The target is the mitochondrial protein Altered inheritance of mitochondria protein 24 from Oryzinae, possibly just one domain of it.

Target sequence: MANAAEYAVYRCQSENLLMMTPQSQPIQFTLQPSSFELFTFAPVTMIVGDVGVRFAPTGLVNMMNCGGSIVDVEFRDGSEVKMKVKGAGRLLVFSSVRPQRCLVDGFDDKFEWGNGGKLMVDVSWKMSLMWCFVTRLLYCR

Starting minibinder sequence: MKKPLKFPHDYPNPEINKPLREKGLPFTIFVPNPYGFPKSITEKELEEYLKELEKEYGVKIEILR

Folding the sequences together gives this model.
Amino acid sequence: MANAAEYAVYRCQSENLLMMTPQSQPIQFTLQPSSFELFTFAPVTMIVGDVGVRFAPTGLVNMMNCGGSIVDVEFRDGSEVKMKVKGAGRLLVFSSVRPQRCLVDGFDDKFEWGNGGKLMVDVSWKMSLMWCFVTRLLYCR
Amino acid sequence: MKKPLKFPHDYPNPEINKPLREKGLPFTIFVPNPYGFPKSITEKELEEYLKELEKEYGVKIEILR
Repeated sequence: MANAAEYAVYRCQSENLLMMTPQSQPIQFTLQPSSFELFTFAPVTMIVGDVGVRFAPTGLVNMMNCGGSIVDVEFRDGSEVKMKVKGAGRLLVFSSVRPQRCLVDGFDDKFEWGNGGKLMVDVSWKMSLMWCFVTRLLYCR
Repeated sequence: MKKPLKFPHDYPNPEINKPLREKGLPFTIFVPNPYGFPKSITEKELEEYLKELEKEYGVKIEILR
């Protein structure tokens, strides 16, 4: 039940993804009149067998309950991550490395990976299984 | 242009978040606006809430005045 050492924090209004630890400077925000904010906290996991591969499934960014769209996560040997996603839309995942491929419901699908480790994948089914294959150099030479 | 947010089946709230947190899954926090009209929360209540979040998750969040 310990807290994660690091969180990926997504801000709905600015669409920013920030990496936060207890030592980080505070996230500073301003609320406009008659507005609100949504923060999604995604625990960062180190993928076993590799230093520096940090991974955090975050959620469907088109939903108010962004984080609640991730109903299960399984980290597997060989740098694989399986996710169950409830809903449809644009799935956000933090990954410190570009994944080799992503499967949605068993089929290879397009994904975007860019600045800040933002991995984006479109999910078009109500309950989707997503596999993310994170490829790493397996040789320690 | 931003697209309108969609509501999932469940609105983000502490009851929904508790089991997600226990499983180590991502969760969403709704932050109400103390400067709105009519007011539903005070600045003091919001600051206390943000400090509670810091204790719980080790992430510092501040309101800029």

All structures and binding effects described here are computed, and none has been measured.

Q: What does K6R+F30D do to the starting binder?

A: Predicted binding is about the same, so the starting binder remains the reference. On the binder's second strand, F30 lies against target F36 and L38, while the shorter D30 keeps only L38. Position 6, on the first strand, just grazes the target with either side chain. The aromatic contact with target F36 seems dispensable here.

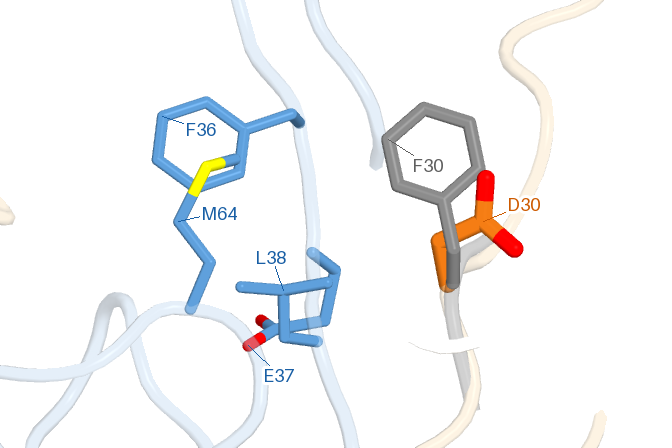
F30D near target F36, L38 and M64, with the old side chain gray, the new one orange and target residues blue. Here and below, any dashes link polar atoms that lie close in one sampled model; the description keeps to bonds found in a majority of the models.

Q: How does P8Q+F30Y compare with the reference?

A: Predicted affinity is essentially unchanged. Tyrosine keeps a ring at binder position 30 and still meets target F36 and L38. In the first strand, P8 touches target M64 and Q8 touches the adjacent M63, apparently an even trade. Neither mutation is kept.

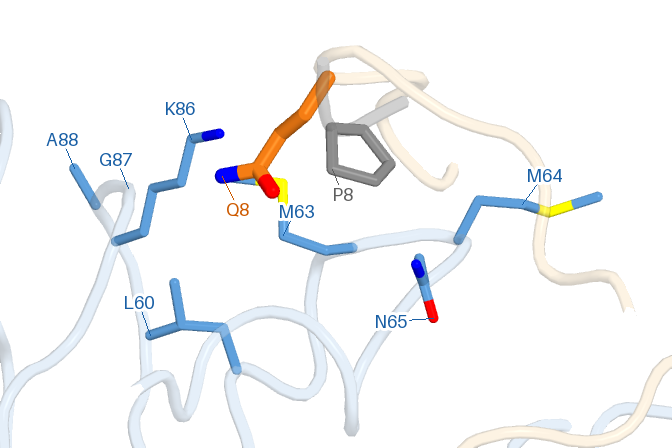
P8Q with target M63, M64, N65 and nearby residues.

Q: What happens with P8S+L64F?

A: This pair is predicted to improve binding and becomes the reference. Near the binder's C-terminus, L64 touches target Q28 and forms a backbone hydrogen bond with target F29. F64 sits further along that strand, against target T30 and Q32, and bonds to the backbone of L31. Binder S8 gives up proline's contact with target M64. The shifted strand pairing may help, though neither mutation is tested alone.

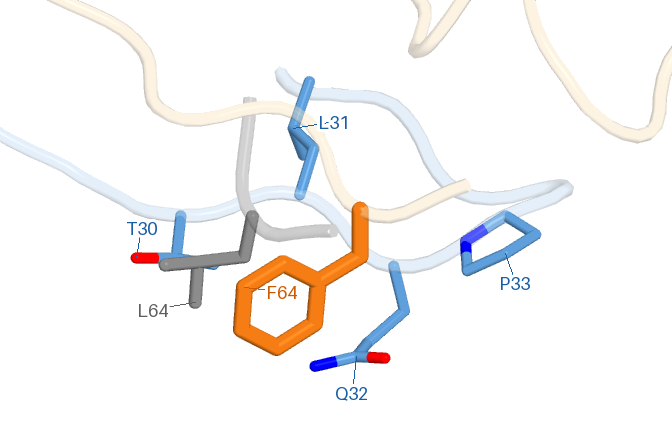
L64F with target T30, L31, Q32 and P33, the old binder overlaid on the new pose.

Q: What is the effect of L25V+V59Y?

A: Predicted binding is far weaker, and the reference stands. Both positions lie in binder loops, with L25 against target D72 and V59 against target F29 and F39. Tyrosine might crowd that aromatic patch, but the design cannot be placed reliably on the target, so its contacts are unknown.

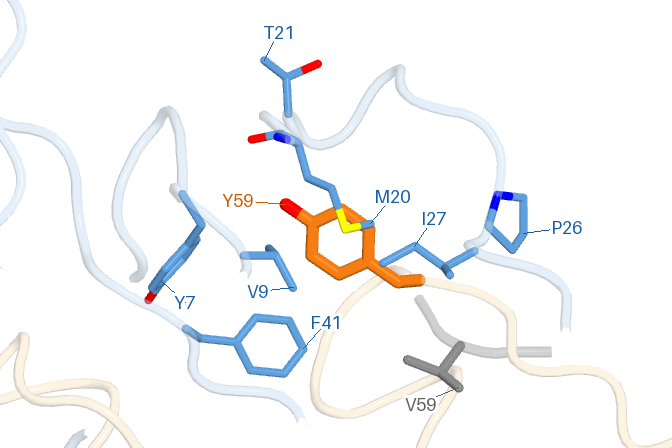
V59Y, overlaid on the reference pose, among target residues including Y7, M20, I27 and F41.

Q: How does E22L+P32E fare?

A: Predicted affinity falls sharply, and the pair is dropped. In the binder's first helix, E22 touches target M1, whereas L22 has no lasting partner. Binder P32 only skims the target, and E32 rests against target F36. Proline may help shape the second strand, but the contacts do not explain so large a loss.

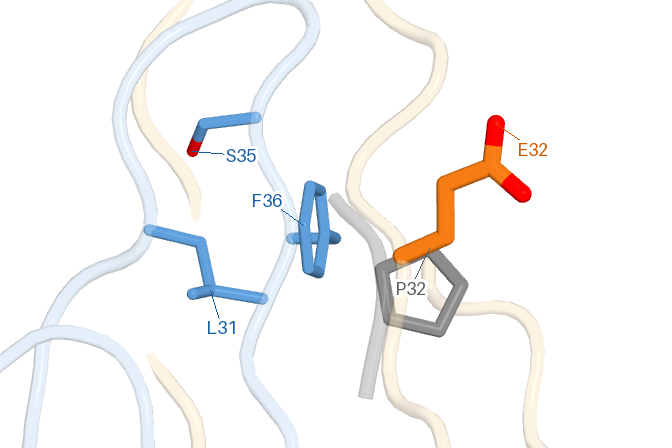
P32E beside target L31, S35 and F36.

Q: What follows from V59A+E62D?

A: The design is expected to be a weaker binder and is set aside. Binder A59 no longer reaches target F29 and F39. On the third strand, D62 keeps the backbone bonds to target F29 and L31 but loses glutamate's contact with T30. Both side chains shrink, and the reduced packing plausibly accounts for the result.

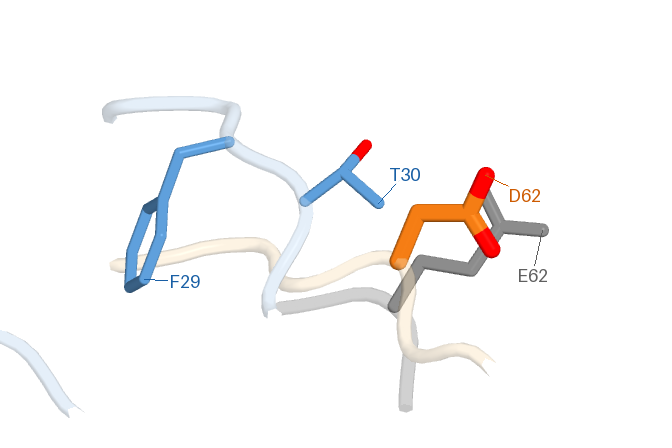
E62D next to target F29 and T30.

Q: What does I29D+F64M do?

A: It is predicted to impair binding, so the reference is unchanged. Binder I29, on the second strand, covers target F39 and F41. D29 retains only the backbone bond to F39, and a carboxylate is probably a poor match for those rings. Binder M64 slips back from target T30 and Q32 to Q28 and F29, which may also contribute.

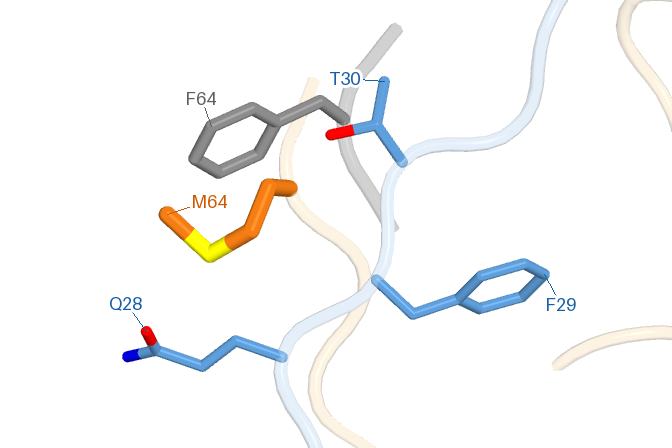
F64M with target Q28, F29 and T30, the old binder overlaid on the new pose.

Q: What about I29L+Y57F?

A: Predicted binding is weaker, and neither mutation is adopted. Binder L29 still meets target F41 and bonds to the backbone of F39, but loses isoleucine's packing against F39. In the second helix, F57 touches target F41 just as Y57 does. Shape may therefore matter at position 29, where isoleucine's β-branch also suits a strand.

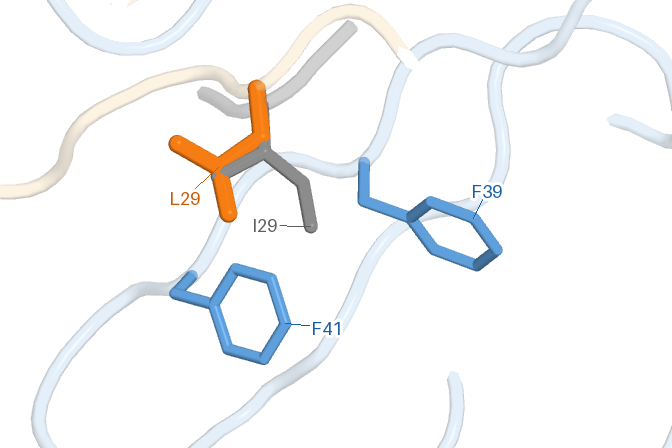
I29L beside target F39 and F41.

Q: How does L25W+G36R perform?

A: This is expected to be a much weaker binder, and the reference stays. Binder W25 spreads across target V71, D72 and V73, where leucine touches only D72. In the loop after the second strand, R36 leans on target S34 in place of glycine's backbone hydrogen bond. That loop may need glycine's flexibility, or tryptophan may be too bulky.

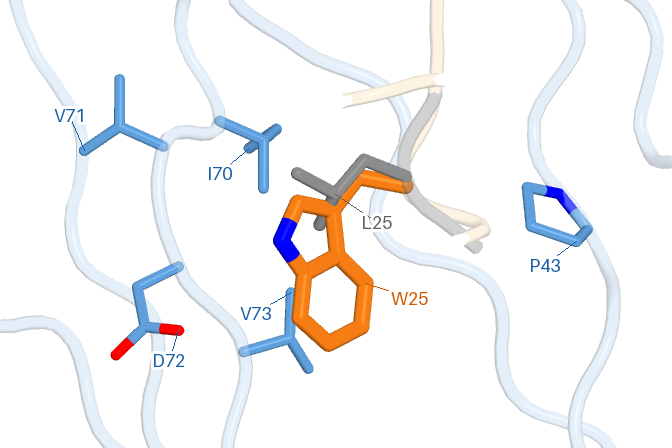
L25W with target P43, I70, V71, D72 and V73.

Q: What is the result of V31S+F64W?

A: Predicted affinity drops steeply, and the design is discarded. Binder S31 preserves the second strand's backbone bond to target E37 but loses valine's hydrophobic contact with F39. Binder W64 only brushes target T30, without phenylalanine's Q32 contact or backbone bond to L31. Either loss could matter.

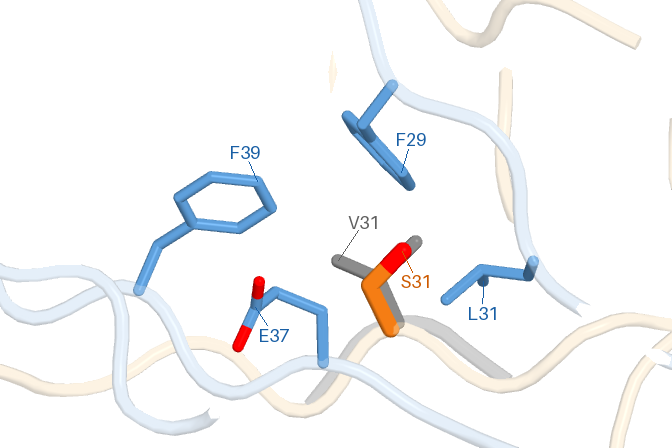
V31S among target F29, L31, E37 and F39.

Q: What does F37W+Y57S change?

A: Predicted binding holds roughly level, so the reference is retained. Binder W37, in a loop, makes a hydrogen bond to the backbone of target S35, which phenylalanine hardly reaches. Binder S57 still touches target F41 and adds Y7. A ring at position 57 appears unnecessary, which points toward I29L as the cost in I29L+Y57F.

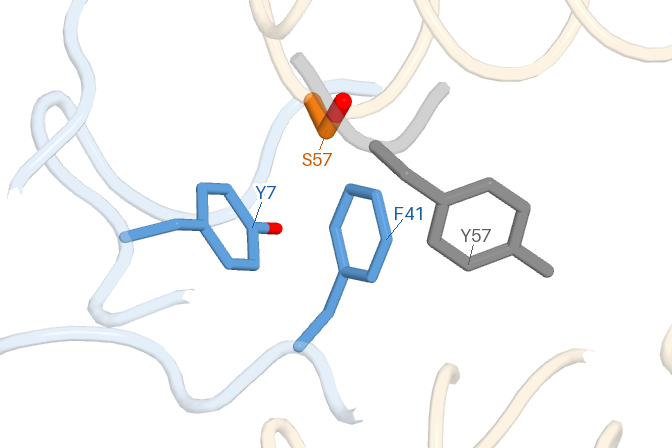
Y57S with target Y7 and F41, the old binder overlaid on the new pose.

Q: How does E22M+K60Y compare?

A: Predicted affinity falls, and the pair is not kept. Binder M22, like L22, loses the contact with target M1. On the third strand, Y60 keeps lysine's backbone bonds to target I27 and F29 and adds a contact with Q28. These small differences give no clear explanation.

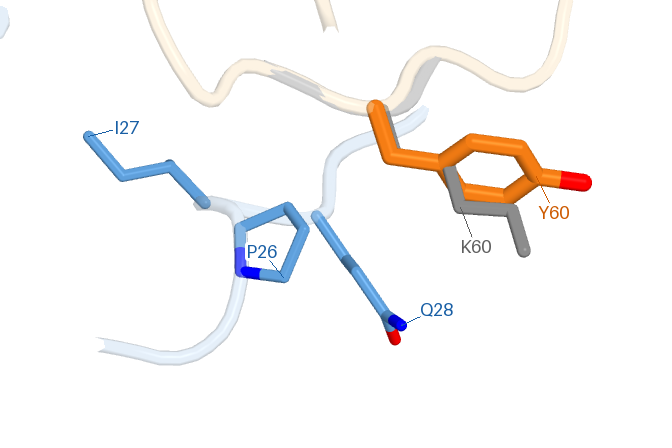
K60Y alongside target P26, I27 and Q28.

Q: What happens with V31N+K60Y?

A: The combination is predicted to impair binding, leaving the reference in place. Binder Y60 behaves as before. Binder N31 adds a hydrogen bond to the backbone of target E37 but, like serine, abandons target F39. This suggests that position 31 needs a nonpolar side chain, although K60Y could share the cost.

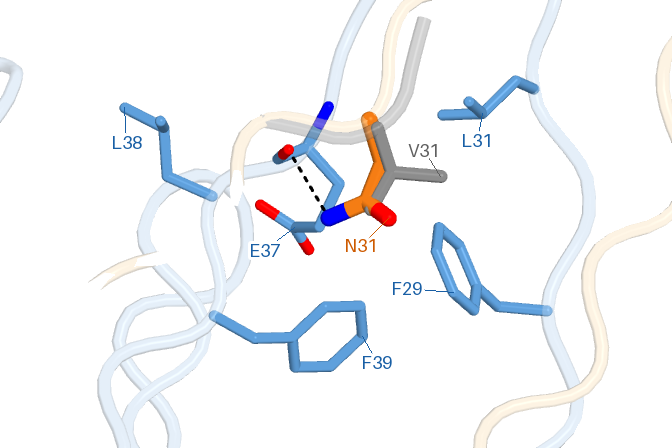
V31N among target F29, L31, E37, L38 and F39.

Q: What is the effect of P26L+T28S?

A: Predicted binding is much weaker, so both mutations are dropped. Binder P26, just before the second strand, nestles among target A42, T58, G67 and I70. L26 loses T58 and I70 and picks up T40. Binder S28 still hydrogen-bonds to target T40 but lacks threonine's contact with L38 and its bonds to the backbone of C66 and G67. The binder shifts, suggesting that this segment anchors it.

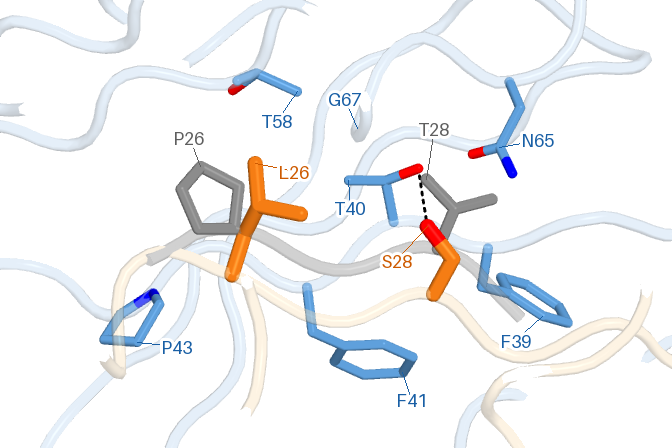
P26L and T28S with target residues including T40, F41, T58, N65 and G67.

Q: How does H9L+R65Y fare?

A: Predicted affinity rises sharply, making this the new reference. On the binder's first strand, neither H9 nor L9 holds a steady target contact. At the C-terminus, R65 grazes target P33 and Y65 grazes target L31. Elsewhere, binder Y11, L25 and Y57 gain contacts while V59 leaves target F29 and F39. The contacts do not explain a gain this large.

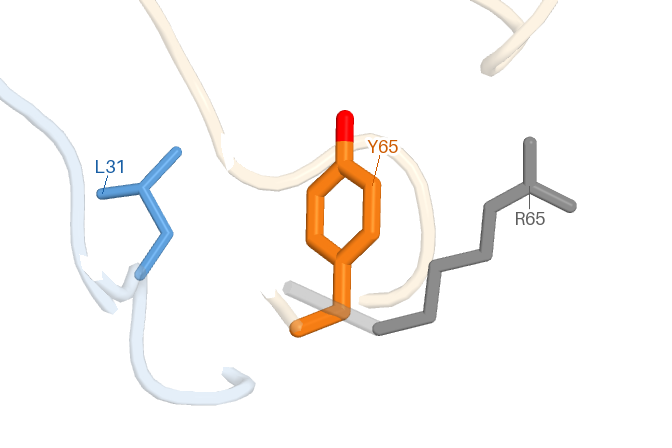
R65Y near target L31, the old binder overlaid on the new pose.

Q: What does E62K+F64L do?

A: Predicted binding is stronger, and this design takes over as the reference. Binder E62 and F64 pair with the backbone of target I27, F29 and L31. K62 lets go, and L64 only touches target Q28. The pose rearranges so that the binder's first strand takes that edge, with L5, F7 and L9 pairing with target L31, F29 and I27. Binder L9 now sits among target M20, I27, F39 and F41. Releasing the third strand may allow this better hydrophobic fit.

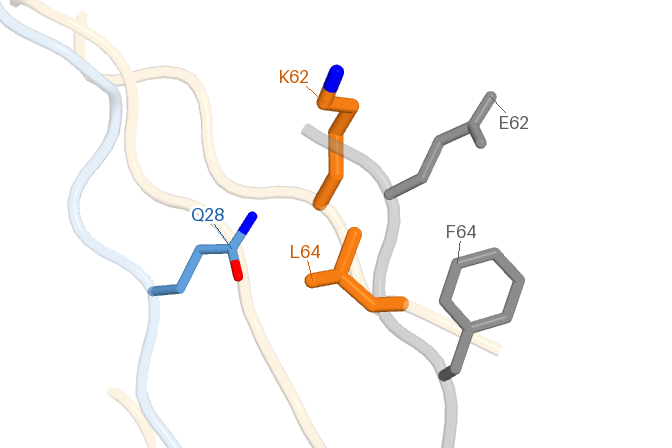
E62K and F64L with target Q28, the old binder overlaid on the new pose.

Q: What follows from F7I+T28V?

A: The design is expected to be a far weaker binder and is not adopted. Binder F7 lies against target F29 and L31, but I7 has no stable contact, and the first strand's pairing is lost as the pose shifts. Binder V28 keeps threonine's shape and its contacts with target L38 and N65, yet has no hydroxyl to bond with T40 and G67. Together with T28S, this hints that both the hydroxyl and the methyl count.

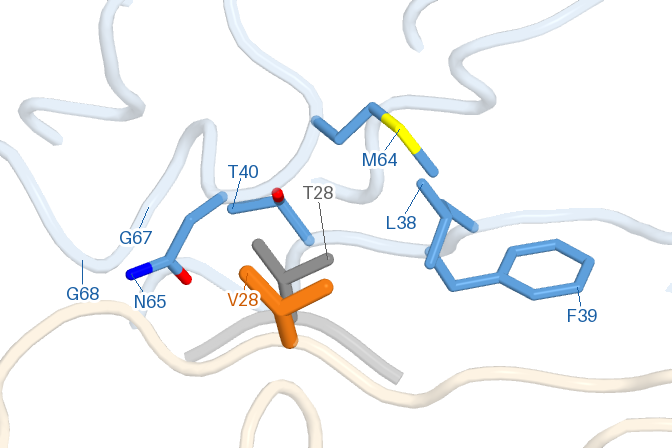
T28V with target residues including L38, T40, N65 and G67.

Q: How does L9W+Y11H compare with the reference?

A: It is predicted to impair binding severely, so the reference holds. Binder W9 leaves leucine's hydrophobic site for target K86 and K126. In the following loop, Y11 touches target A5, Y7, M20, T21 and P22 and hydrogen-bonds to the A5 backbone, whereas H11 meets only target M64. Tryptophan may be too large for the site, and histidine may fill tyrosine's place poorly.

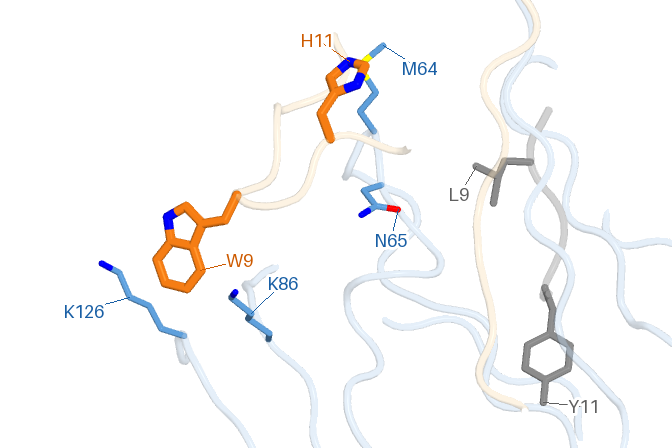
L9W and Y11H with target M64, N65, K86 and K126, the old binder overlaid on the new pose.

Q: What is the result of D10S+K23R?

A: Predicted affinity stays about level, and the pair is not carried forward. Binder position 10 only skims target M20 and P26 with either residue. In the first helix, K23 brushes target V73, while R23 forms a salt bridge with target D72. Competition with water may explain why that bridge brings no evident benefit.

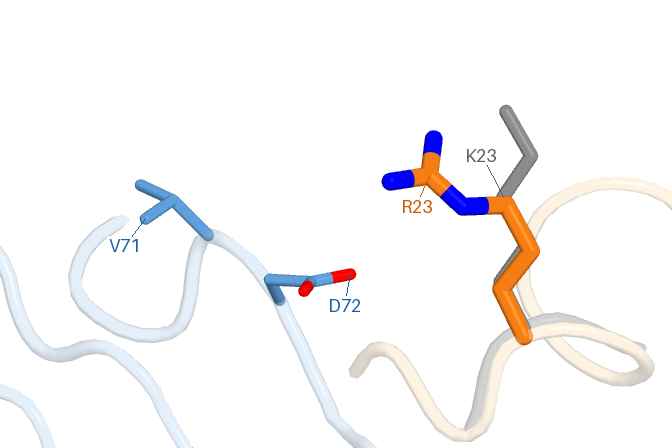
K23R near target V71 and D72.

The best design overall carries P8S+H9L+E62K+R65Y, with position 64 back to leucine. Its predicted binding is far stronger than the starting binder's, and its interface is modelled with confidence.

Final sequence: MKKPLKFSLDYPNPEINKPLREKGLPFTIFVPNPYGFPKSITEKELEEYLKELEKEYGVKIKILY

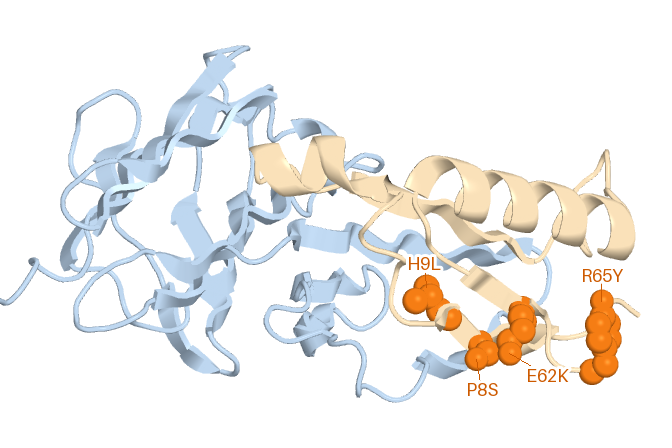
The final complex, with the target pale blue, the binder pale orange and side chains that differ from the start as orange spheres.

The predictions favor a binder that pairs backbone strands with two stretches of the target, I27 to L31 and E37 to F41, and covers their hydrophobic side chains. Because mutations come in pairs, individual preferences remain inferences.

On the first stretch, the favored pose uses binder L5, an aromatic F7 against target F29 and L31, and a medium-sized aliphatic L9 among target M20, I27, F39 and F41. Binder Y11 extends the contact toward target A5 and Y7. On the second stretch, binder F27 and the β-branched I29 and V31 cover target F41, F39 and F29. Binder P26 fits beside target T58 and I70, and T28 supplies hydrogen bonds to target T40 and G67.

Binder positions 10 and 23 look tolerant, as do 30, 37 and 57 in the earlier poses. The predictions argue against polar side chains at 29 or 31, tryptophan at 9 or 25, and replacing F7, Y11, P26 or T28, and they suggest caution with P32 and G36.